Editing an antibody Fv against TrpR YerC/YecD

The target, the bacterial protein TrpR YerC/YecD: MFEPKIRNEQTDLLMEAMQKLQSAEDAYRFFEDICTIAEVKSMAQRIEVARLLRAGVTYQEIAKETGASSATISRVNRALLYGADGYRRVLDALESTEE

The starting Fv: VH: QVQLVQSGAEVKKPGASVKVSCKGSGYDFSRGVIHWVRQAPGQRLEWIGEIEPEDGKTKYNQKFKGRVTLTVDISASTAYMELSSLRSEDTAVYYCARGLEKDGRIIEIWGQGTLVTVSS VL: DVVMTQSPLSLPVTPGEPASISCRSSQSLLSRTGFMRLNWYLQKPGQSPQLLIYGASNRASGVPDRFSGSGSGTDFTLKISRVEAEDVGVYYCMQSLKSPPTFGQGTKVEIK

Numbering runs sequentially along each chain and follows no antibody scheme. Binder residues are marked heavy or light, and all others belong to the target. Every outcome below rests on the computed quality of a modelled interface, and neither structures nor outcomes were tested by experiment.

The site was mostly helical and highly charged. It offered basic R51, R54, R88 and R89, acidic D85, D92 and E95, and nonpolar surface at A55, L80, L81 and L94. In the starting model, heavy E52, heavy D55 and heavy D103 formed salt bridges with R88, R89 and R54, respectively. Heavy R105 and light R37 both paired with E95, and CDR-L1 lay against R51 and A55.

Step 1 combined heavy E54D with light R32T and was predicted to be neutral. In CDR-H2, the shorter acid shed an unfavorable approach to D85 and hydrogen bonded to the M1 backbone. In CDR-L1, the arginine had only grazed L94 and S96, whereas threonine bonded to the L94 backbone. Heavy E101 also settled against L81. These added contacts brought no clear gain, and the start remained the running best.

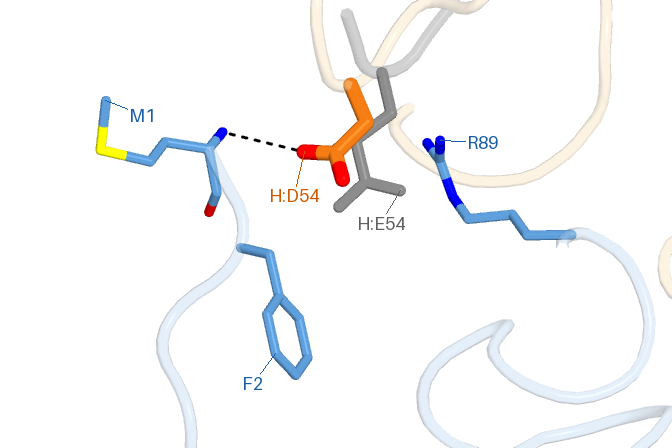
Heavy E54D is shown near M1, F2 and R89, with the old side chain in gray, the new one in orange and target residues in blue. These views use one predicted model apiece and draw its polar contacts as dashes; the discussion ignores those that don't recur across predictions.

Step 2, heavy E101M, was predicted to be beneficial. This CDR-H3 glutamate had made only glancing contact with L80, L81, D85 and R88, while methionine packed against L81. A flexible nonpolar side chain probably suited the leucine surface better than a carboxylate, which is costly to strip of water. Elsewhere, heavy R31 gained a hydrogen bond to the L80 backbone and a close salt bridge with D85, while heavy R105 lost its bridge to E95. This design became the running best.

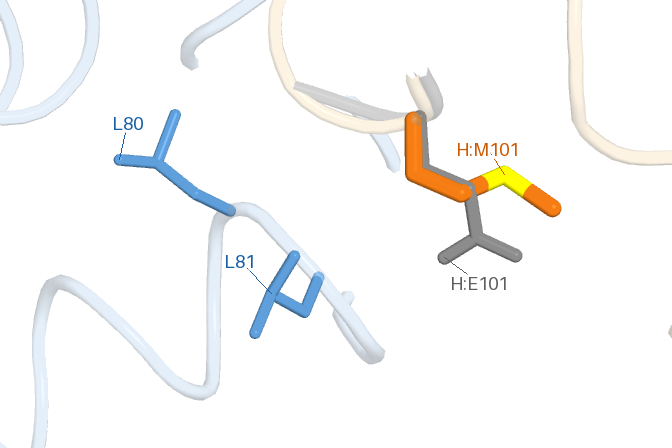
Heavy E101M is shown beside target L80 and L81.

Light M36I, in step 3, was predicted to be neutral. Neither side chain at this CDR-L1 position kept a steady hold on the target. The salt bridge from heavy R105 to E95 returned without evident benefit, and the edit was not kept.

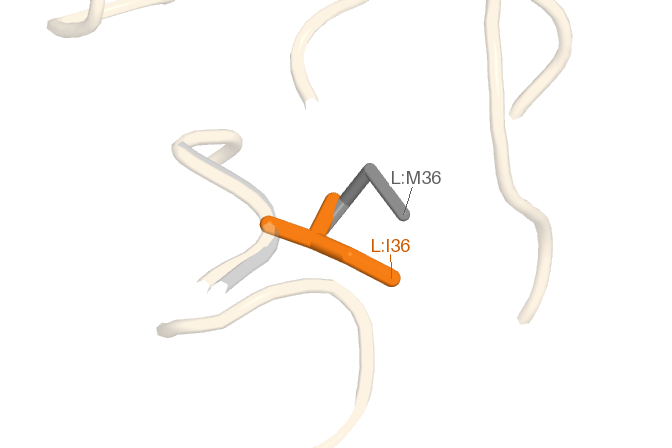
Light M36I is shown with no target residue near enough to draw.

For light T33R in step 4, the prediction was strongly deleterious. The CDR-L1 threonine had nestled among R51, L94 and E95, with its backbone hydrogen bonded to R51. With arginine, the Fv could no longer be placed on the target with confidence. A long cationic side chain may have crowded this spot and repelled R51. The running best kept its threonine.

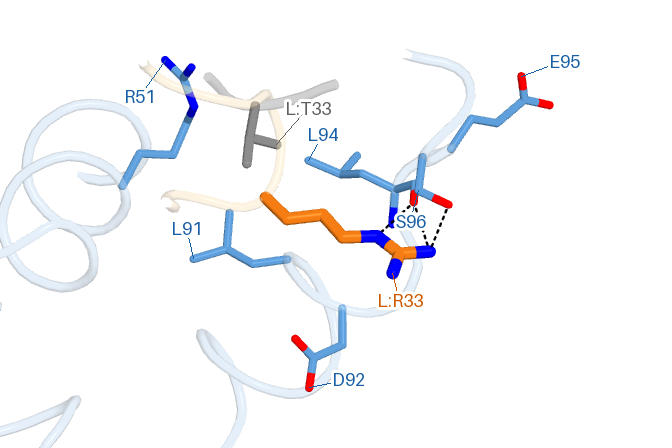
Light T33R is shown among target residues including R51, L94 and E95.

Step 5 paired heavy G104P with light R37K and was predicted to be strongly deleterious. The CDR-H3 glycine had just brushed R88, and the CDR-L1 arginine had bridged to E95 while lying near the like charge of R54. No reliable complex emerged. Proline could have restricted a loop shape that glycine allowed, or lysine could have altered the bridge, but this step alone could not separate the two. The pair was dropped.

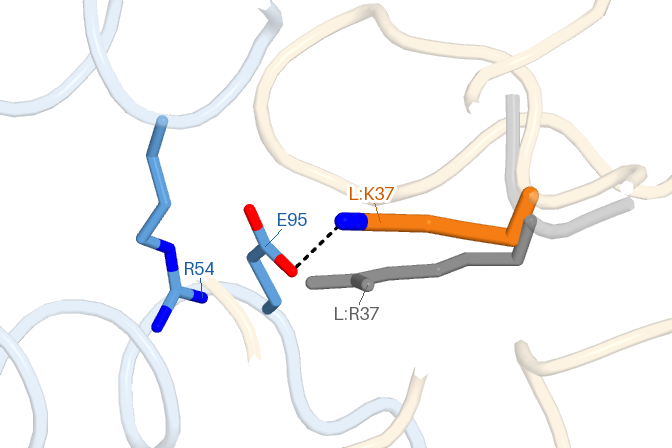
Light R37K is shown with target R54 and E95.

Heavy R31K, heavy E54K and heavy M101E came together in step 6, with a strongly deleterious predicted effect. The CDR-H1 arginine had bonded to the L80 and G83 backbones and paired with D85, the glutamate had rested on F2 near D85, and the methionine had covered L81. The new binding mode was uncertain. Lysine lacks arginine's broad array of hydrogen bond donors, and the set also undid step 2, so either may have contributed. Nothing was carried forward.

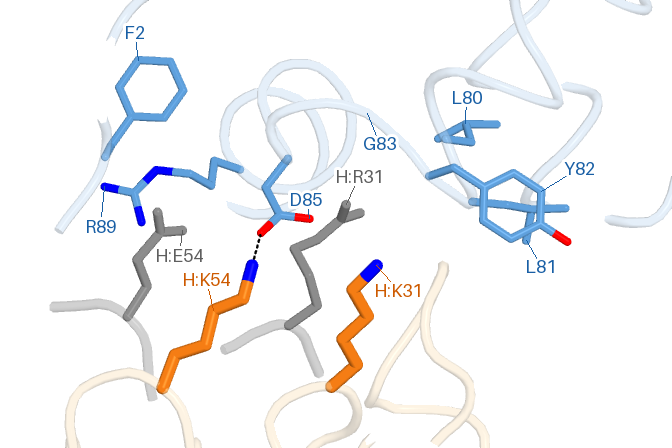
Heavy R31K and heavy E54K are shown with target residues including F2, L80, G83, D85 and R89.

Step 7, light S99A, was predicted to be neutral. Neither serine nor alanine at this CDR-L3 position made a lasting target contact, so the hydroxyl appeared dispensable. The running best was unchanged.

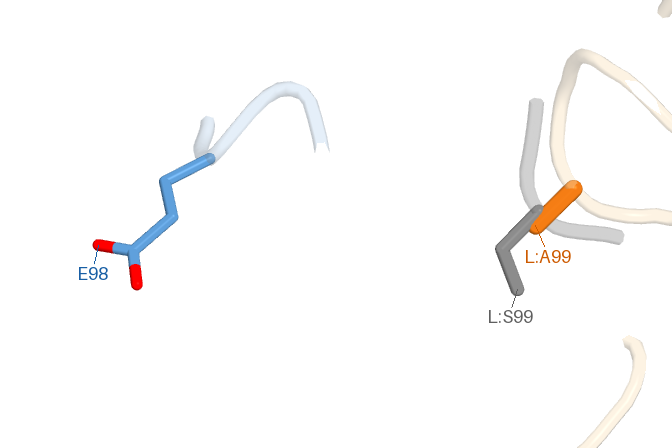
Light S99A is shown near target E98.

Light S99N followed in step 8 and was also predicted to be neutral. Where serine had no steady partner, asparagine just reached T97, near the end of the target chain. The position seemed peripheral, and serine stayed.

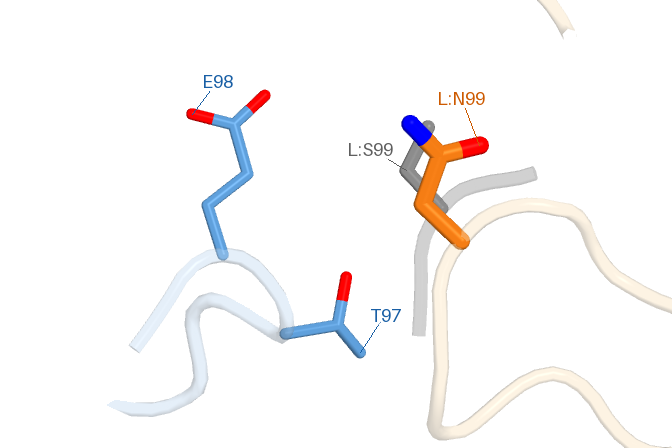
Light S99N is shown near target T97 and E98.

Step 9 brought heavy E54S, light F35I and light K98Q, which together were predicted to be beneficial. The glutamate had touched F2 and sat near the like charge of D85, whereas serine hydrogen bonded to R89. In CDR-L1, isoleucine lay against both R54 and A55, where phenylalanine had covered only A55. In CDR-L3, glutamine gave up the lysine's hydrogen bond to T97.

Other contacts shifted too. Heavy R31 added a bond to the L81 backbone and leaned on Y82, the heavy G32 backbone bonded to D85, and heavy E52 no longer sat close to D85. Less negative charge facing D85 was a plausible reason for the gain, although no single edit could be credited. All three entered the running best.

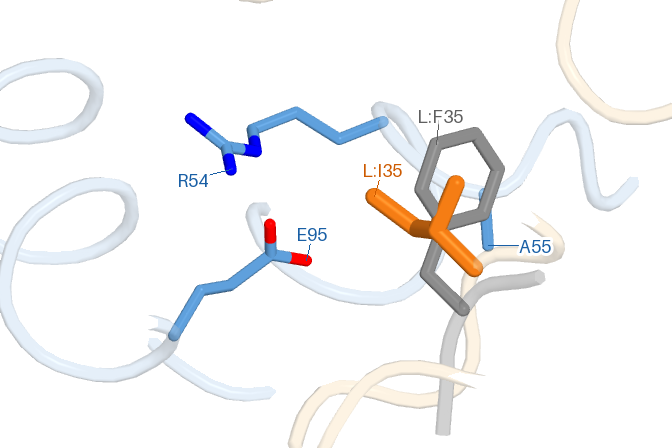
Light F35I is shown with target R54, A55 and E95.

The prediction for heavy K102Q, step 10, was neutral. Like the CDR-H3 lysine, glutamine bonded to R54 through its backbone and packed against R54 and L80, and it also reached L81. These contacts apparently did not need a positive charge. Lysine was retained.

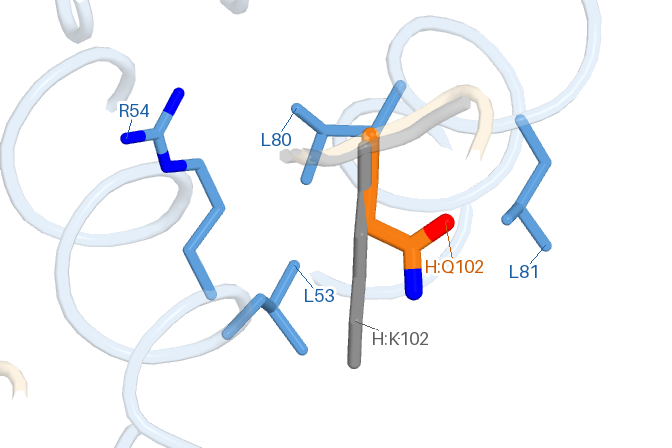
Heavy K102Q is shown with target L53, R54, L80 and L81.

Step 11 joined heavy P53A, light I35K and light S99A, and was predicted to be strongly deleterious. Of the replaced residues, only the isoleucine had steadily touched the target, at R54 and A55, and the variant gave no trustworthy docking. Since light S99A had been neutral alone, suspicion fell on placing lysine beside R54 or on losing a proline that may have shaped CDR-H2. The set was discarded.

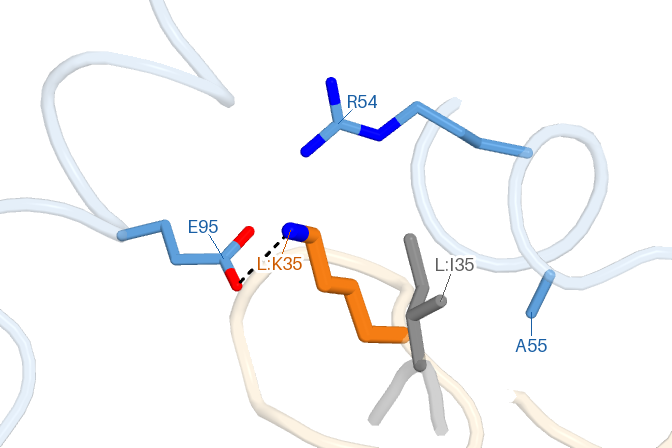
Light I35K is shown with target R54, A55 and E95.

Heavy G32Q with heavy D103L, in step 12, was predicted to be severely deleterious. The CDR-H1 glycine had bonded to D85 through its backbone, and the CDR-H3 aspartate had lain against R54, near D92. The model was too uncertain to supply new contacts. Glutamine may have lacked room, or leucine may have been a poor partner for charged R54. Neither edit was kept.

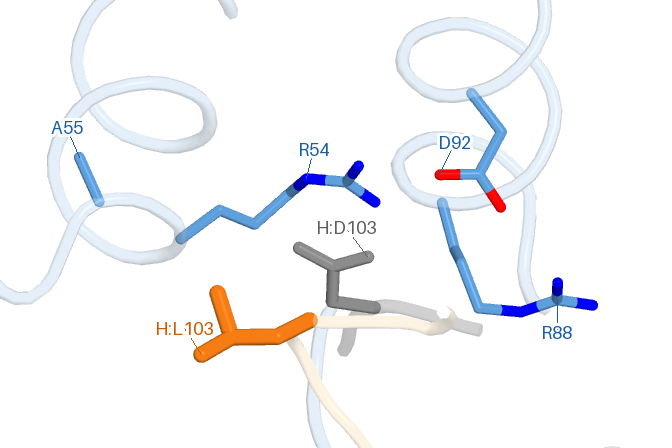
Heavy D103L is shown with target R54, A55, R88 and D92.

In step 13, heavy E52K and heavy G104D were predicted to be strongly deleterious. The CDR-H2 glutamate had bridged both R88 and R89, while the glycine had skimmed R88 and D92. The edited Fv found no convincing placement. Charge reversal probably turned attraction to two arginines into repulsion, though a new acid near D92 could also have hurt. The running best stood.

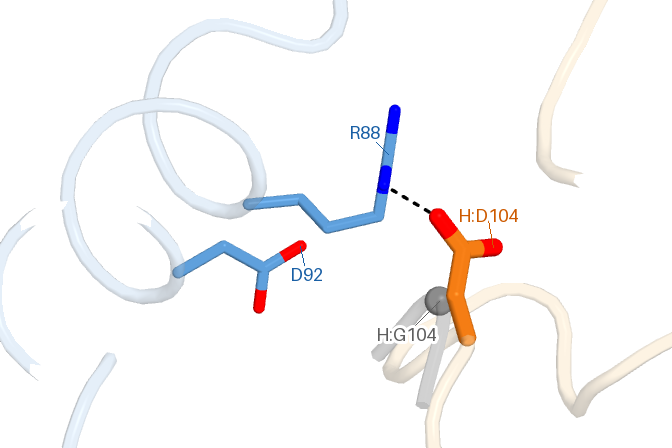
Heavy G104D is shown with target R88 and D92.

Step 14 made the single edit light S31Y, with a sharply deleterious predicted result. The CDR-L1 serine had sat against E95 and hydrogen bonded to it, whereas tyrosine left the complex poorly defined. Its hydroxyl sits at the far end of a large ring, which probably did not fit so close to the target. Serine stayed.

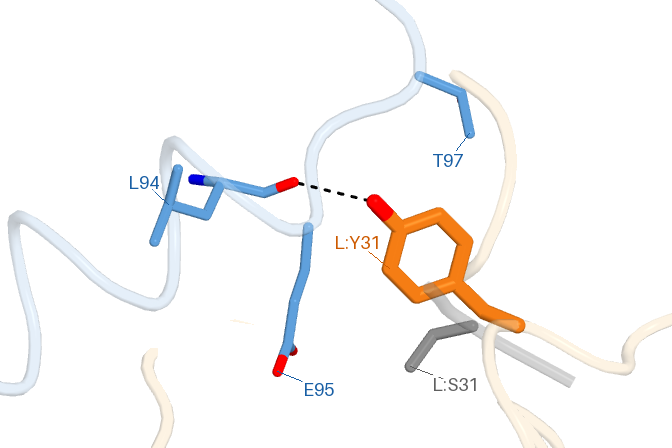
Light S31Y is shown with target L94, E95 and T97.

Heavy R31H, heavy V33L and light T33S made up step 15, which was predicted to be deleterious. Histidine rested on A84 and D85 but lacked the arginine's salt bridge, its contact with Y82 and its bonds to the L80, L81 and G83 backbones. Leucine in CDR-H1, like valine, hardly reached R88. Serine preserved the threonine's contacts with R51 but lost those with E95. The backbone bonds from heavy G32 to D85 and heavy K102 to R54 also disappeared. Losses on both chains likely shared the blame, and the edits were dropped.

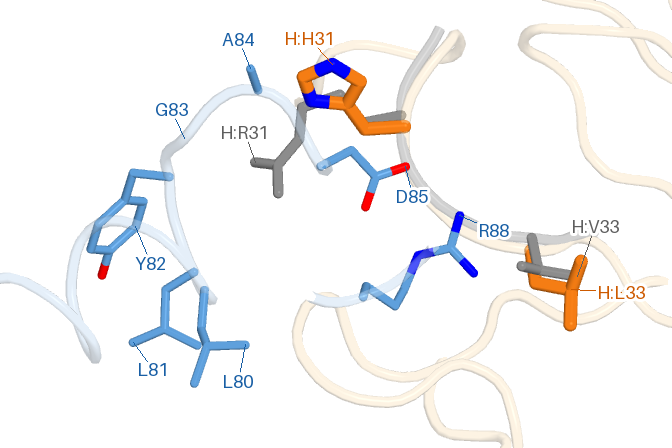
Heavy R31H and heavy V33L are shown with target L80 through D85 and R88.

Step 16 combined heavy L100R with light R37K and was predicted to be beneficial. In CDR-H3, leucine had grazed R88, and arginine only grazed R54 and R88, so its own contacts explained little. The lysine kept the salt bridge to E95 and now also packed against it, while still near R54. Heavy K102 gained a hydrogen bond to N77 and contact with L81, although heavy D103 came near the like charge of E95. Neither edit was tested alone, but this result pointed to heavy G104P as the likelier problem in step 5. Both edits joined the running best.

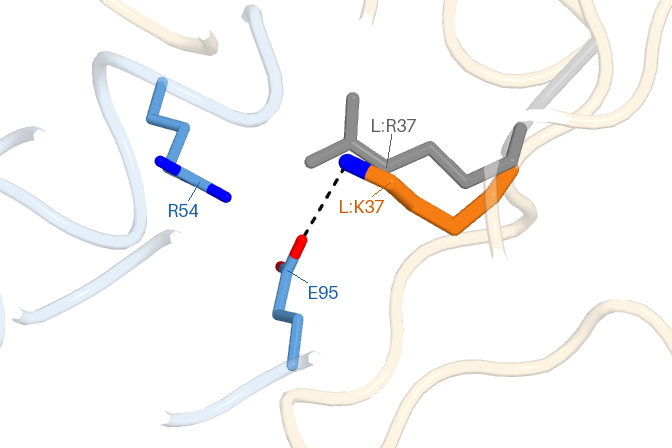
Light R37K is shown beside target R54 and E95.

The step 16 design was the best overall, carrying heavy E54S, heavy L100R, heavy E101M, light F35I, light R37K and light K98Q. Together these were predicted to be strongly beneficial relative to the start, though confidence in the modelled interface was only moderate.

The final Fv: VH: QVQLVQSGAEVKKPGASVKVSCKGSGYDFSRGVIHWVRQAPGQRLEWIGEIEPSDGKTKYNQKFKGRVTLTVDISASTAYMELSSLRSEDTAVYYCARGRMKDGRIIEIWGQGTLVTVSS VL: DVVMTQSPLSLPVTPGEPASISCRSSQSLLSRTGIMKLNWYLQKPGQSPQLLIYGASNRASGVPDRFSGSGSGTDFTLKISRVEAEDVGVYYCMQSLQSPPTFGQGTKVEIK

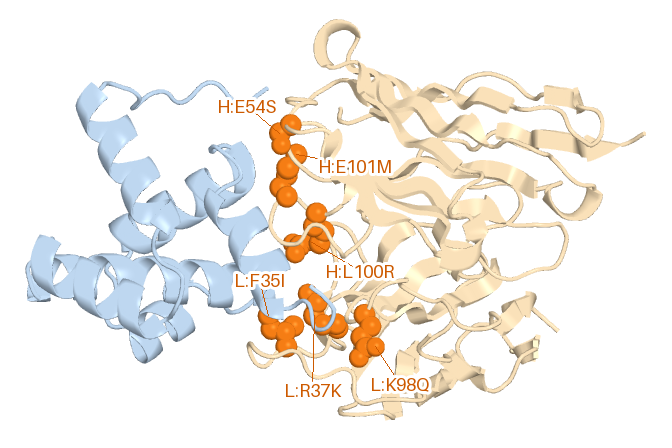
The whole final complex is shown with the target in pale blue, the binder in pale orange and side chains that differ from the start as orange spheres.

On the heavy chain, the predictions favored arginine at heavy 31 to engage D85 and the backbone around L80 to G83, and nonpolar methionine at heavy 101 against L81. Acidic heavy E52 and heavy D55 met the R88 and R89 patch, alongside a small uncharged residue at heavy 54. Heavy D103 paired with R54, and heavy 102 accepted either lysine or glutamine across R54 and L80. On the light chain, they favored surrounding E95 with the small hydroxyl side chains of light S31 and light T33 and a cation at light 37, while a nonpolar residue at light 35 covered A55. Light 36 and light 99 mattered little for the edits tried.

The predictions most clearly disfavored bulky side chains at light 31 and light 33. On the weaker evidence of combined edits, they also argued against replacing heavy R31, putting lysine opposite target arginines at heavy 52 or light 35, and giving up the glycines at heavy 32 and heavy 104, whose backbones bonded to D85 and D92 in the final model.